A methionine on a short loop between helices is the most distinctive residue of this site on an HPt domain-containing protein from Fodinibius. The helical surface nearby mixes small hydrophobic side chains with charged residues and a tyrosine. A nanobody (VHH) against this site was edited stepwise, each mutant being made from and compared with the best design so far, the incumbent. All structures and binding effects were computed, and only experiments could confirm them.

Target sequence: MTDLSYLREIAMGDDSIVIEATEAFLENTPATIENIQKYYKDGEWQKLYKQAHKIKPNLKYMGMERAHELILDIEEQANTGKISDDLGDKISEFCSLNKQALKELSDKIEALKA

Starting nanobody: EVQLQASGGGLVQPGGSLRLSCAASGITISNAIMSWYRQAPGKQREVVATINRLGNTTYQDSVEGRFTISRDMAKNTVYLQMNSLKPEDTAVYFCNATLVRRGVEEYWGQGTQVTVSS

Computed backbone of the complex, before any changes:
């Protein structure tokens, strides 16, 4: 459910881009997921928006299509403050997808560094 | 704060040329992957041209040979030279900066309208 081929394509021979992006995702995403859940629970829509906006390009470059679709919707709702009844379910799915991706990318990082 | 200022759009006849500019502040463009995207009415935004940190470029098939992405490091500005324009190139054009320093960060400029009338 992760795919690094797009990131490799845009790197165009700058191999460090793939490693840097993947390592940063592994390092930063656990805290980002926690913040998204907290800000949704607390109704901090502007803070939720900023977290969603920040992680959004990472999901594209890790090839996480469903997570990217979810974050676009989360970002839009947080930006407008027009919160759907099912936003909590979308955030739960988003967090689950990211936890799975962390496991996949942990396995892939050794191959990237070999 | 990172800001990207896109300009240079306009109305041209088929076969004409335009040069888009994207002036960056808050980043040094040699540290970024710089791209031009476009979005036609009712369509999804699509990448048109990209220049990476090493200066390597790639183009969407439909524009290769007609469009050229370039950088001016002294002006911290990215350009898109668009030649042999077709009605299909009509879109709002956006510049994008992608940085990988503490995660992937994307920044978008305001769109500039390009209209190629038949």
């Amino acid at each position: 459910m992760t795919d690094l081929s797009y990131l490799r394509e845009i790197a165009m021979g700058d191999d460090s881009i793939v490693i840097e992006a993947t390592e940063a995702f592994l390092e930063n995403t656990p805290a980002t997921i926690e913040n998204i859940q907290k800000y949704y629970k607390d109704g901090e829509w502007q803070k939720l928006y900023k977290q969603a906006h920040k992680i959004k390009p990472n999901l594209k470059y890790m090839g996480m299509e469903r997570a990217h679709e979810l974050i676009l919707d989360i970002e839009e709702q947080a930006n407008t403050g027009k919160i759907s009844d099912d936003l909590g379910d979308k955030i739960s799915e988003f967090c689950s997808l990211n936890k799975q991706a962390l496991k996949e990318l942990s396995d892939k990082i050794e191959a990237l560094k070999a | 704060e990172v800001q990207l200022q896109a300009s240079g759009g306009g109305l041209v006849q088929p076969g004409g040329s335009l040069r888009l500019s994207c002036a960056a502040s808050g980043i040094t463009i040699s540290n970024a992957i710089m791209s031009w995207y476009r979005q036609a009415p009712g369509k999804q935004r699509e990448v048109v041209a990209t220049i990476n940190r090493l200066g390597n470029t790639t183009y969407q098939d439909s524009v290769e040979g007609r469009f050229t992405i370039s950088r001016d490091m002294a002006k911290n500005t990215v350009y898109l030279q668009m030649n042999s324009l077709k009605p299909e190139d009509t879109a709002v054009y956006f510049c994008n900066a992608t940085l990988v320093r503490r995660g992937v960060e994307e920044y978008w400029g305001q769109g500039t309208q390009v209209t190629v009338s038949s």

Residues are numbered sequentially along each chain, not by an antibody scheme.

## Mutant 1: Asn52Val + Val104Tyr

The predicted effect of Asn52Val + Val104Tyr was strongly negative. In the binder's CDR2, Asn52 had hydrogen-bonded to the backbone of target Ala11 and Met12, while Val104 in CDR3 had rested against target Pro57, Asn58 and Tyr61. The mutant could not be placed reliably. Lost hydrogen bonds, the bulk of tyrosine or both may have been responsible.

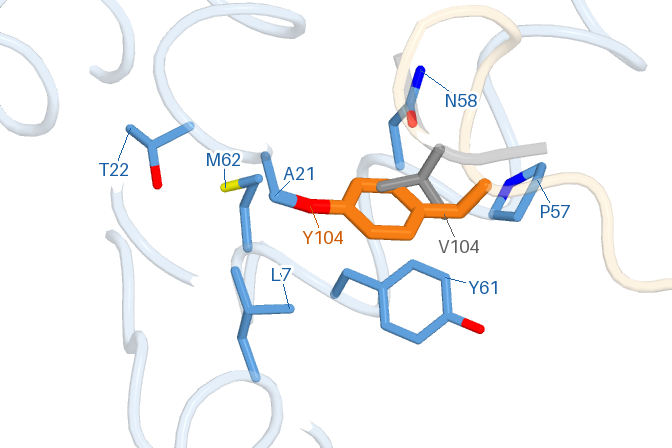
Val104Tyr, with the old side chain in gray, the new one in orange, and target residues including Ala21, Pro57, Asn58 and Tyr61 in blue. Each close-up shows one of several predicted models, with close polar atoms joined by dashes; the text follows the consensus of the predictions, so the two can differ.

## Mutant 2: Val104Ile

Val104Ile was superior by the score and became the incumbent. Isoleucine kept valine's packing and its backbone hydrogen bond to target Asn58, and also reached target Ala21. One extra carbon probably filled spare room while preserving the branched, nonpolar shape.

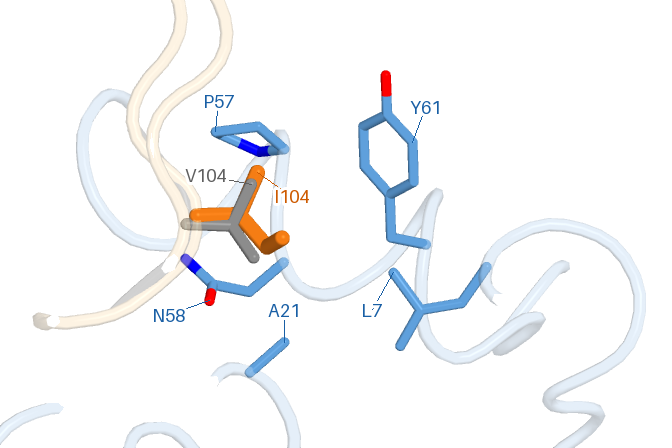
Val104Ile beside target Ala21, Pro57, Asn58 and Tyr61.

## Mutant 3: Val100Thr

Val100Thr was about neutral and was not kept. Threonine still touched target Ile17 and Ala21, and both it and the backbone of binder Arg101 gained hydrogen bonds to target Glu20. Losses elsewhere may have cancelled these gains: binder Asn52 lost its bond to target Met12, and binder Arg53 its links to target Asp14 and Ser16.

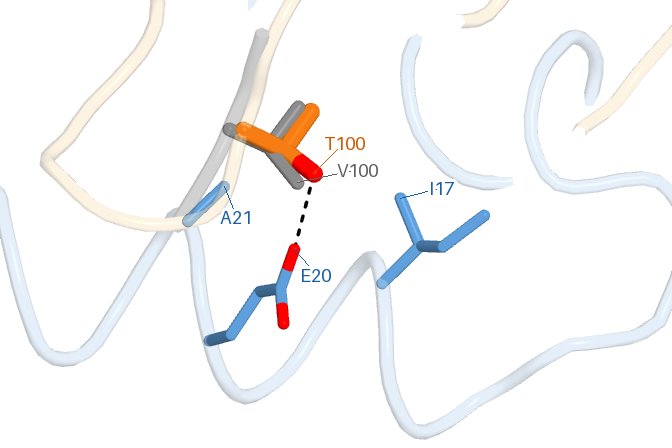
Val100Thr with target Ile17, Glu20 and Ala21.

## Mutant 4: Ile104Glu

Ile104Glu was far inferior by the score, and no dependable model of the complex emerged. Isoleucine had lain among target Ala21, Pro57, Asn58 and Tyr61. A carboxylate there would probably have to shed water without a positive partner to compensate.

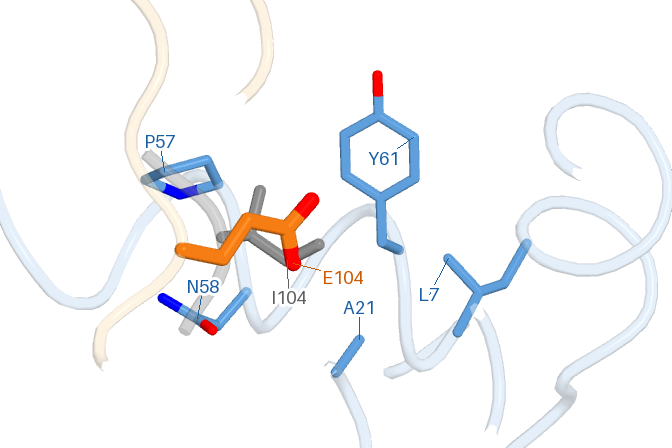
Ile104Glu, laid onto the earlier design's pose, with target Ala21, Pro57, Asn58 and Tyr61.

## Mutant 5: Glu106Ser

Glu106Ser had a large negative predicted effect. The binder's glutamate had touched target Pro57, formed a salt bridge with Lys60 and hydrogen-bonded to Tyr61. The mutant's placement was uncertain, but short, uncharged serine was unlikely to replace those interactions.

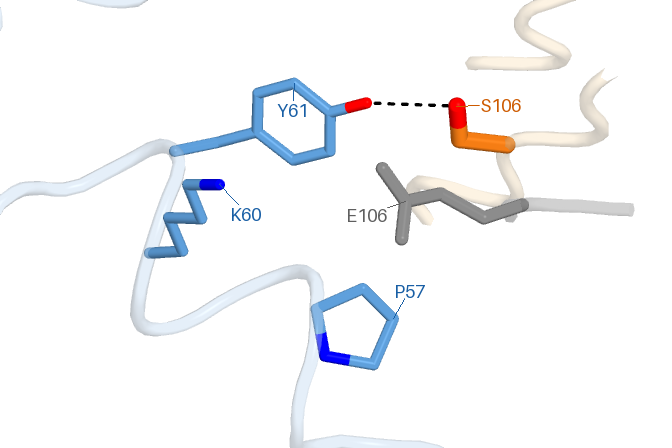
Glu106Ser near target Pro57, Lys60 and Tyr61.

## Mutant 6: Thr57Val + Glu106Asp

By the score, Thr57Val + Glu106Asp was inferior to the incumbent. Binder position 57 only grazed target Met12 with either side chain. Asp106 kept contact with target Pro57 but lost the bonds to Lys60 and Tyr61. This suggested that reach mattered as well as charge, since aspartate is one carbon shorter than glutamate, although neither edit was tested alone.

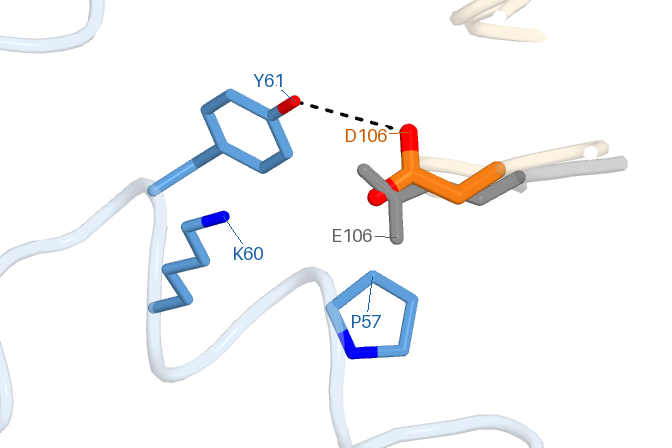
Glu106Asp with target Pro57, Lys60 and Tyr61.

## Mutant 7: Leu54Ile

Leu54Ile made little predicted difference, so leucine stayed. Both isomers lay against target Asp14, and this contact appeared indifferent to where the side chain branched.

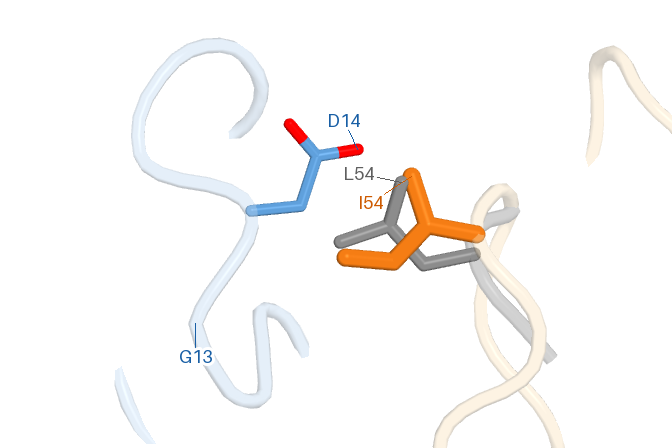
Leu54Ile beside target Gly13 and Asp14.

## Mutant 8: Thr58Lys

The predicted effect of Thr58Lys was positive, and it joined Val104Ile in the incumbent. Threonine had leaned on target Met12, whereas lysine formed a salt bridge with target Glu9. Its length and positive charge apparently recruited an acidic partner worth more than the packing it gave up.

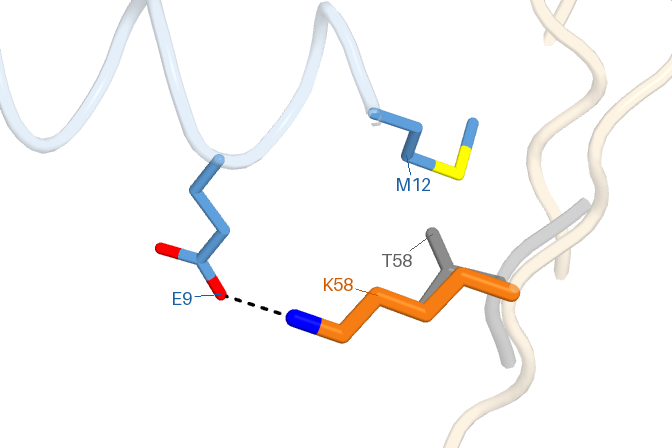
Thr58Lys with target Glu9 and Met12.

## Mutant 9: Arg53Tyr

Arg53Tyr proved far inferior by the score. Arginine had formed salt bridges with target Asp14 and Glu20, hydrogen-bonded to Ser16 and covered Ile17. Tyrosine managed only the Ile17 contact and a hydrogen bond to Glu20, and binder Asn52 and Leu54 lost contacts with the target loop. Although binder Arg101 gained a salt bridge to target Glu20, a neutral ring seemed a poor substitute for a cation between two acids.

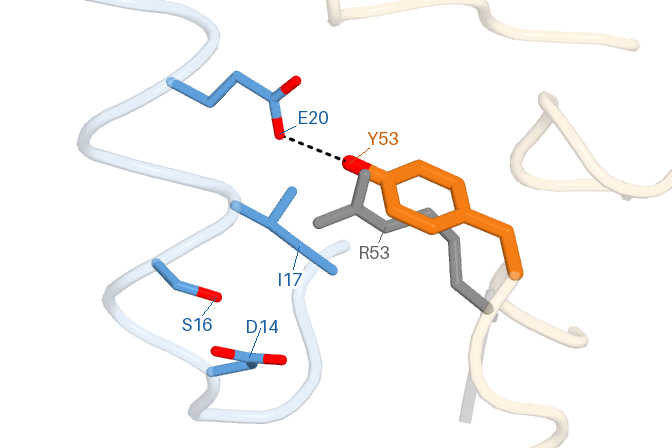
Arg53Tyr among target Asp14, Ser16, Ile17 and Glu20.

## Mutant 10: Asn52Gly

For Asn52Gly, the predicted effect was negative. Removing the amide eliminated the hydrogen bonds to the backbone of target Ala11 and Met12. Farther away, binder Thr98 lost its bond to target Tyr61, and binder Val100 its contact with target Ile17. Asparagine may therefore have helped align the wider interface.

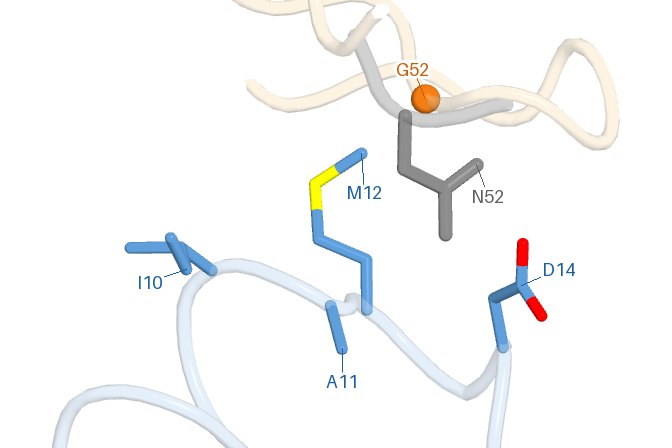
Asn52Gly beside target Ile10, Ala11, Met12 and Asp14.

## Mutant 11: Val100Ile

Val100Ile was inferior by the score. Both side chains touched target Ile17, Glu20 and Ala21, so the contacts did not explain the result. The substitution that had helped at binder position 104 may have had less room here.

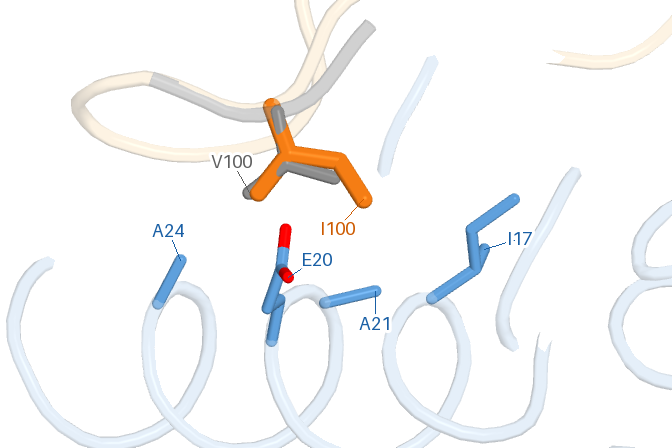
Val100Ile against target Ile17, Glu20, Ala21 and Ala24.

## Mutant 12: Leu54Ser

Leu54Ser had a negative predicted effect. Leucine had rested on target Asp14, but serine found no lasting partner, and binder Asn56 lost its hydrogen bond to the backbone of target Met12. New contacts elsewhere, including a bond from binder Tyr37 to target Tyr6, did not compensate. Given the tolerance for isoleucine, nonpolar bulk probably helped seat CDR2 against the target loop.

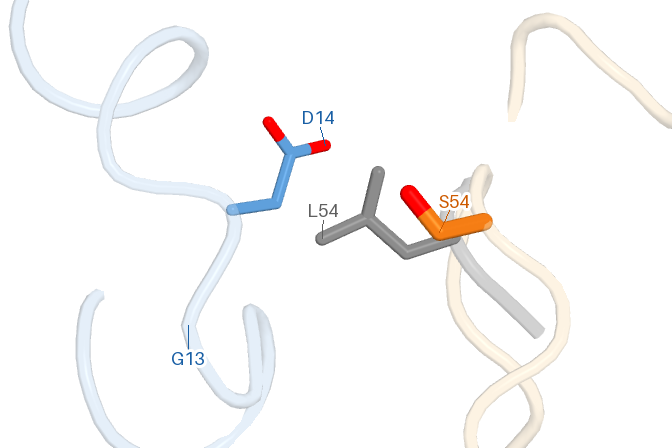
Leu54Ser near target Gly13 and Asp14.

## Mutant 13: Thr50Leu + Arg53Thr

The pair Thr50Leu + Arg53Thr was greatly inferior by the score. Binder Leu50 added target Ile10 to an existing Met12 contact, but Thr53 merely brushed target Ile17, leaving none of arginine's bonds to Asp14, Ser16 or Glu20. Losing arginine was a plausible cause, in line with Arg53Tyr, though the larger residue at position 50 may also have contributed.

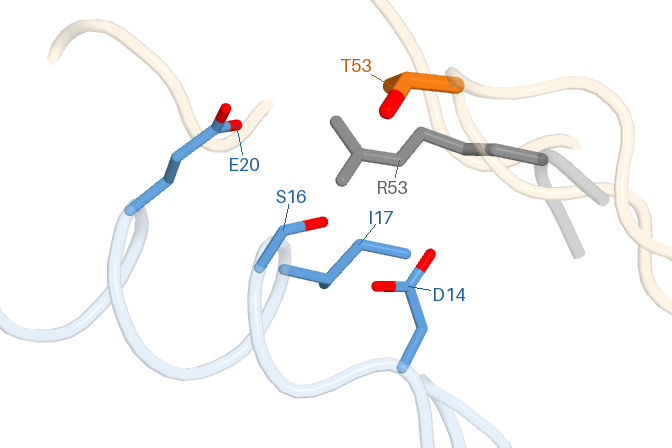
Arg53Thr with target Asp14, Ser16, Ile17 and Glu20.

## Mutant 14: Ile104Thr

With Ile104Thr, the predicted effect was strongly negative. Isoleucine had fitted against target Ala21, Asn58 and Tyr61, whereas the mutant gave no trustworthy arrangement. Threonine is shaped much like the valine tolerated here originally, which pointed to its polar hydroxyl as the likely problem.

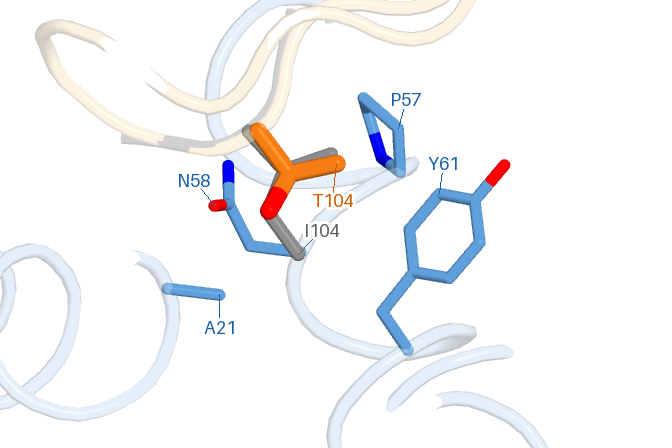
Ile104Thr among target Ala21, Pro57, Asn58 and Tyr61.

## Mutant 15: Thr98Met + Val100Thr

Thr98Met + Val100Thr was far superior by the score, and both edits entered the incumbent. Binder Met98 gave up threonine's hydrogen bond to target Tyr61 but packed against both Tyr61 and Ala21. Binder Thr100 hydrogen-bonded to target Glu20 and exchanged contacts with Ile17 and Ala21 for one with Ala24.

The nanobody also shifted. Its Asn52 left the target's loop backbone for Asp14 and Ile17, its Ile33 left target Ile10, and its framework Val47 met target Met12. Val100Thr had been neutral in an earlier incumbent and Thr98Met was never tested alone, so the gain could be credited only to the pair.

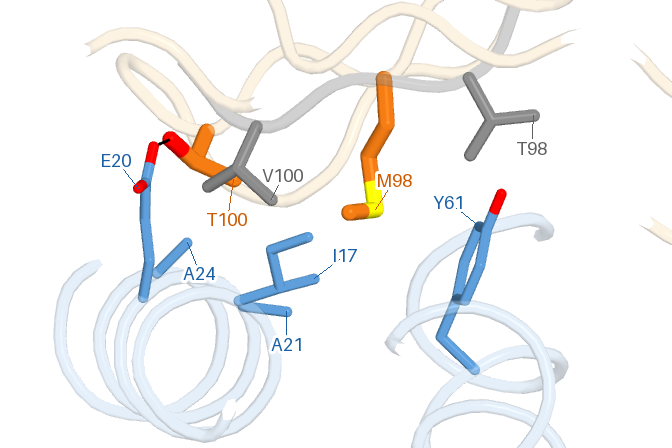
Thr98Met + Val100Thr with target Ile17, Glu20, Ala21, Ala24 and Tyr61.

## Mutant 16: Glu105Pro

Glu105Pro produced a large negative predicted effect. The glutamate had scarcely touched target Pro57, so lost contacts did not explain why the mutant lacked a reliable fit. Proline restricts the backbone and removes its amide hydrogen, which may have distorted CDR3 between binder Ile104 and Glu106.

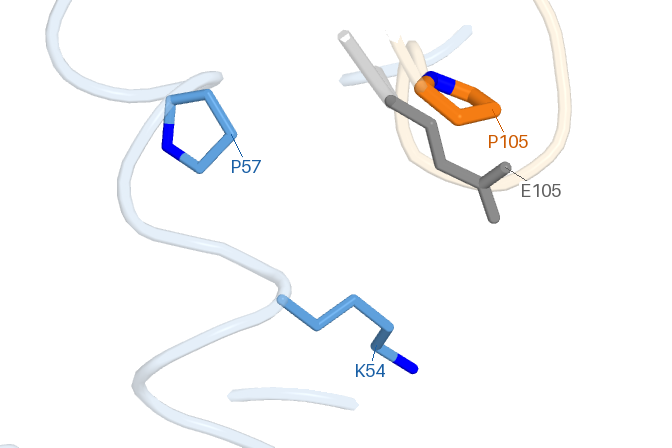
Glu105Pro near target Lys54 and Pro57.

## Mutant 17: Thr50Gln

The score placed Thr50Gln as far inferior to the incumbent. Glutamine retained threonine's hydrogen bond to the backbone of target Ile10 and added contact with Met12. However, packing was lost between binder Arg53 and target Glu20, and between binder Met98 and target Ala21. The longer side chain may have gained its contact by displacing others.

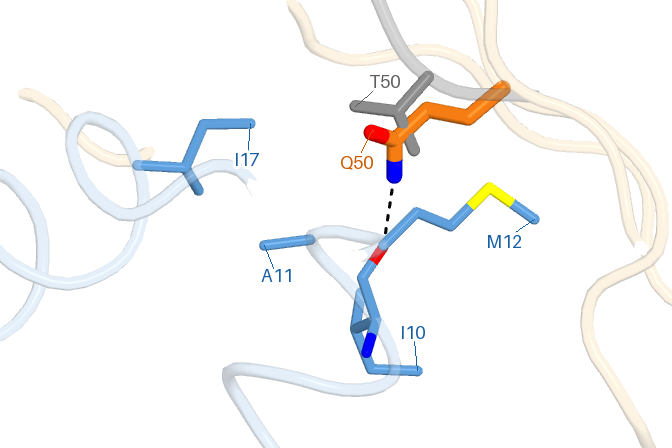
Thr50Gln beside target Ile10, Ala11, Met12 and Ile17.

## Mutant 18: Lys58Asn

Lys58Asn was roughly level by the score, and lysine was retained. In the shifted complex, lysine lay against target Met12 and Asp14 and no longer paired with Glu9. Asparagine kept the Met12 contact, so there was probably little to lose.

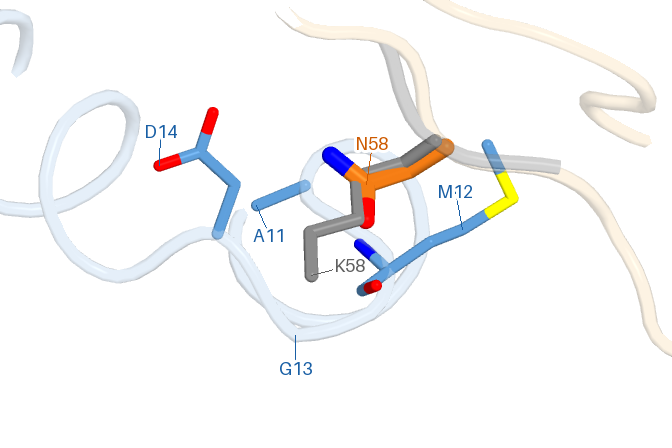
Lys58Asn with target Ala11, Met12, Gly13 and Asp14.

## The resulting design

The best design was mutant 15, which carried Thr58Lys + Thr98Met + Val100Thr + Val104Ile. It was far superior to the starting nanobody by the score, and its interface was modelled with confidence.

Final nanobody: EVQLQASGGGLVQPGGSLRLSCAASGITISNAIMSWYRQAPGKQREVVATINRLGNTKYQDSVEGRFTISRDMAKNTVYLQMNSLKPEDTAVYFCNAMLTRRGIEEYWGQGTQVTVSS

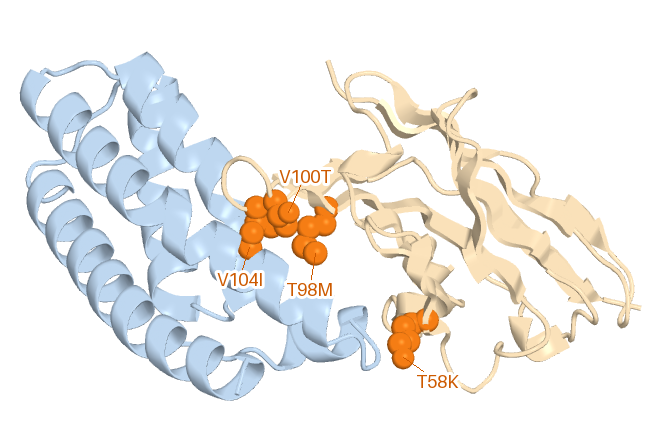
The final complex, with the target pale blue, the binder pale orange and side chains that differ from the start as orange spheres.

In the binder's CDR3, the predictions favored isoleucine at 104 against target Ala21, Asn58 and Tyr61, and glutamate at 106, long enough to reach target Lys60 and Tyr61. They favored methionine at 98 together with threonine at 100, combining nonpolar packing with a hydrogen bond to target Glu20. In CDR2, they preferred arginine at 53 facing the target's acids, a hydrogen-bonding asparagine at 52, a compact threonine at 50, and leucine or isoleucine at 54. Lysine at 58 helped while it reached target Glu9, but asparagine served about as well after the shift.

The binder changes to avoid, by these predictions, were polar or charged residues at 104, shorter ones at 106, loss of the charge at 53, trimming at 52 or 54, extra bulk at 50 or 100, and proline at 105.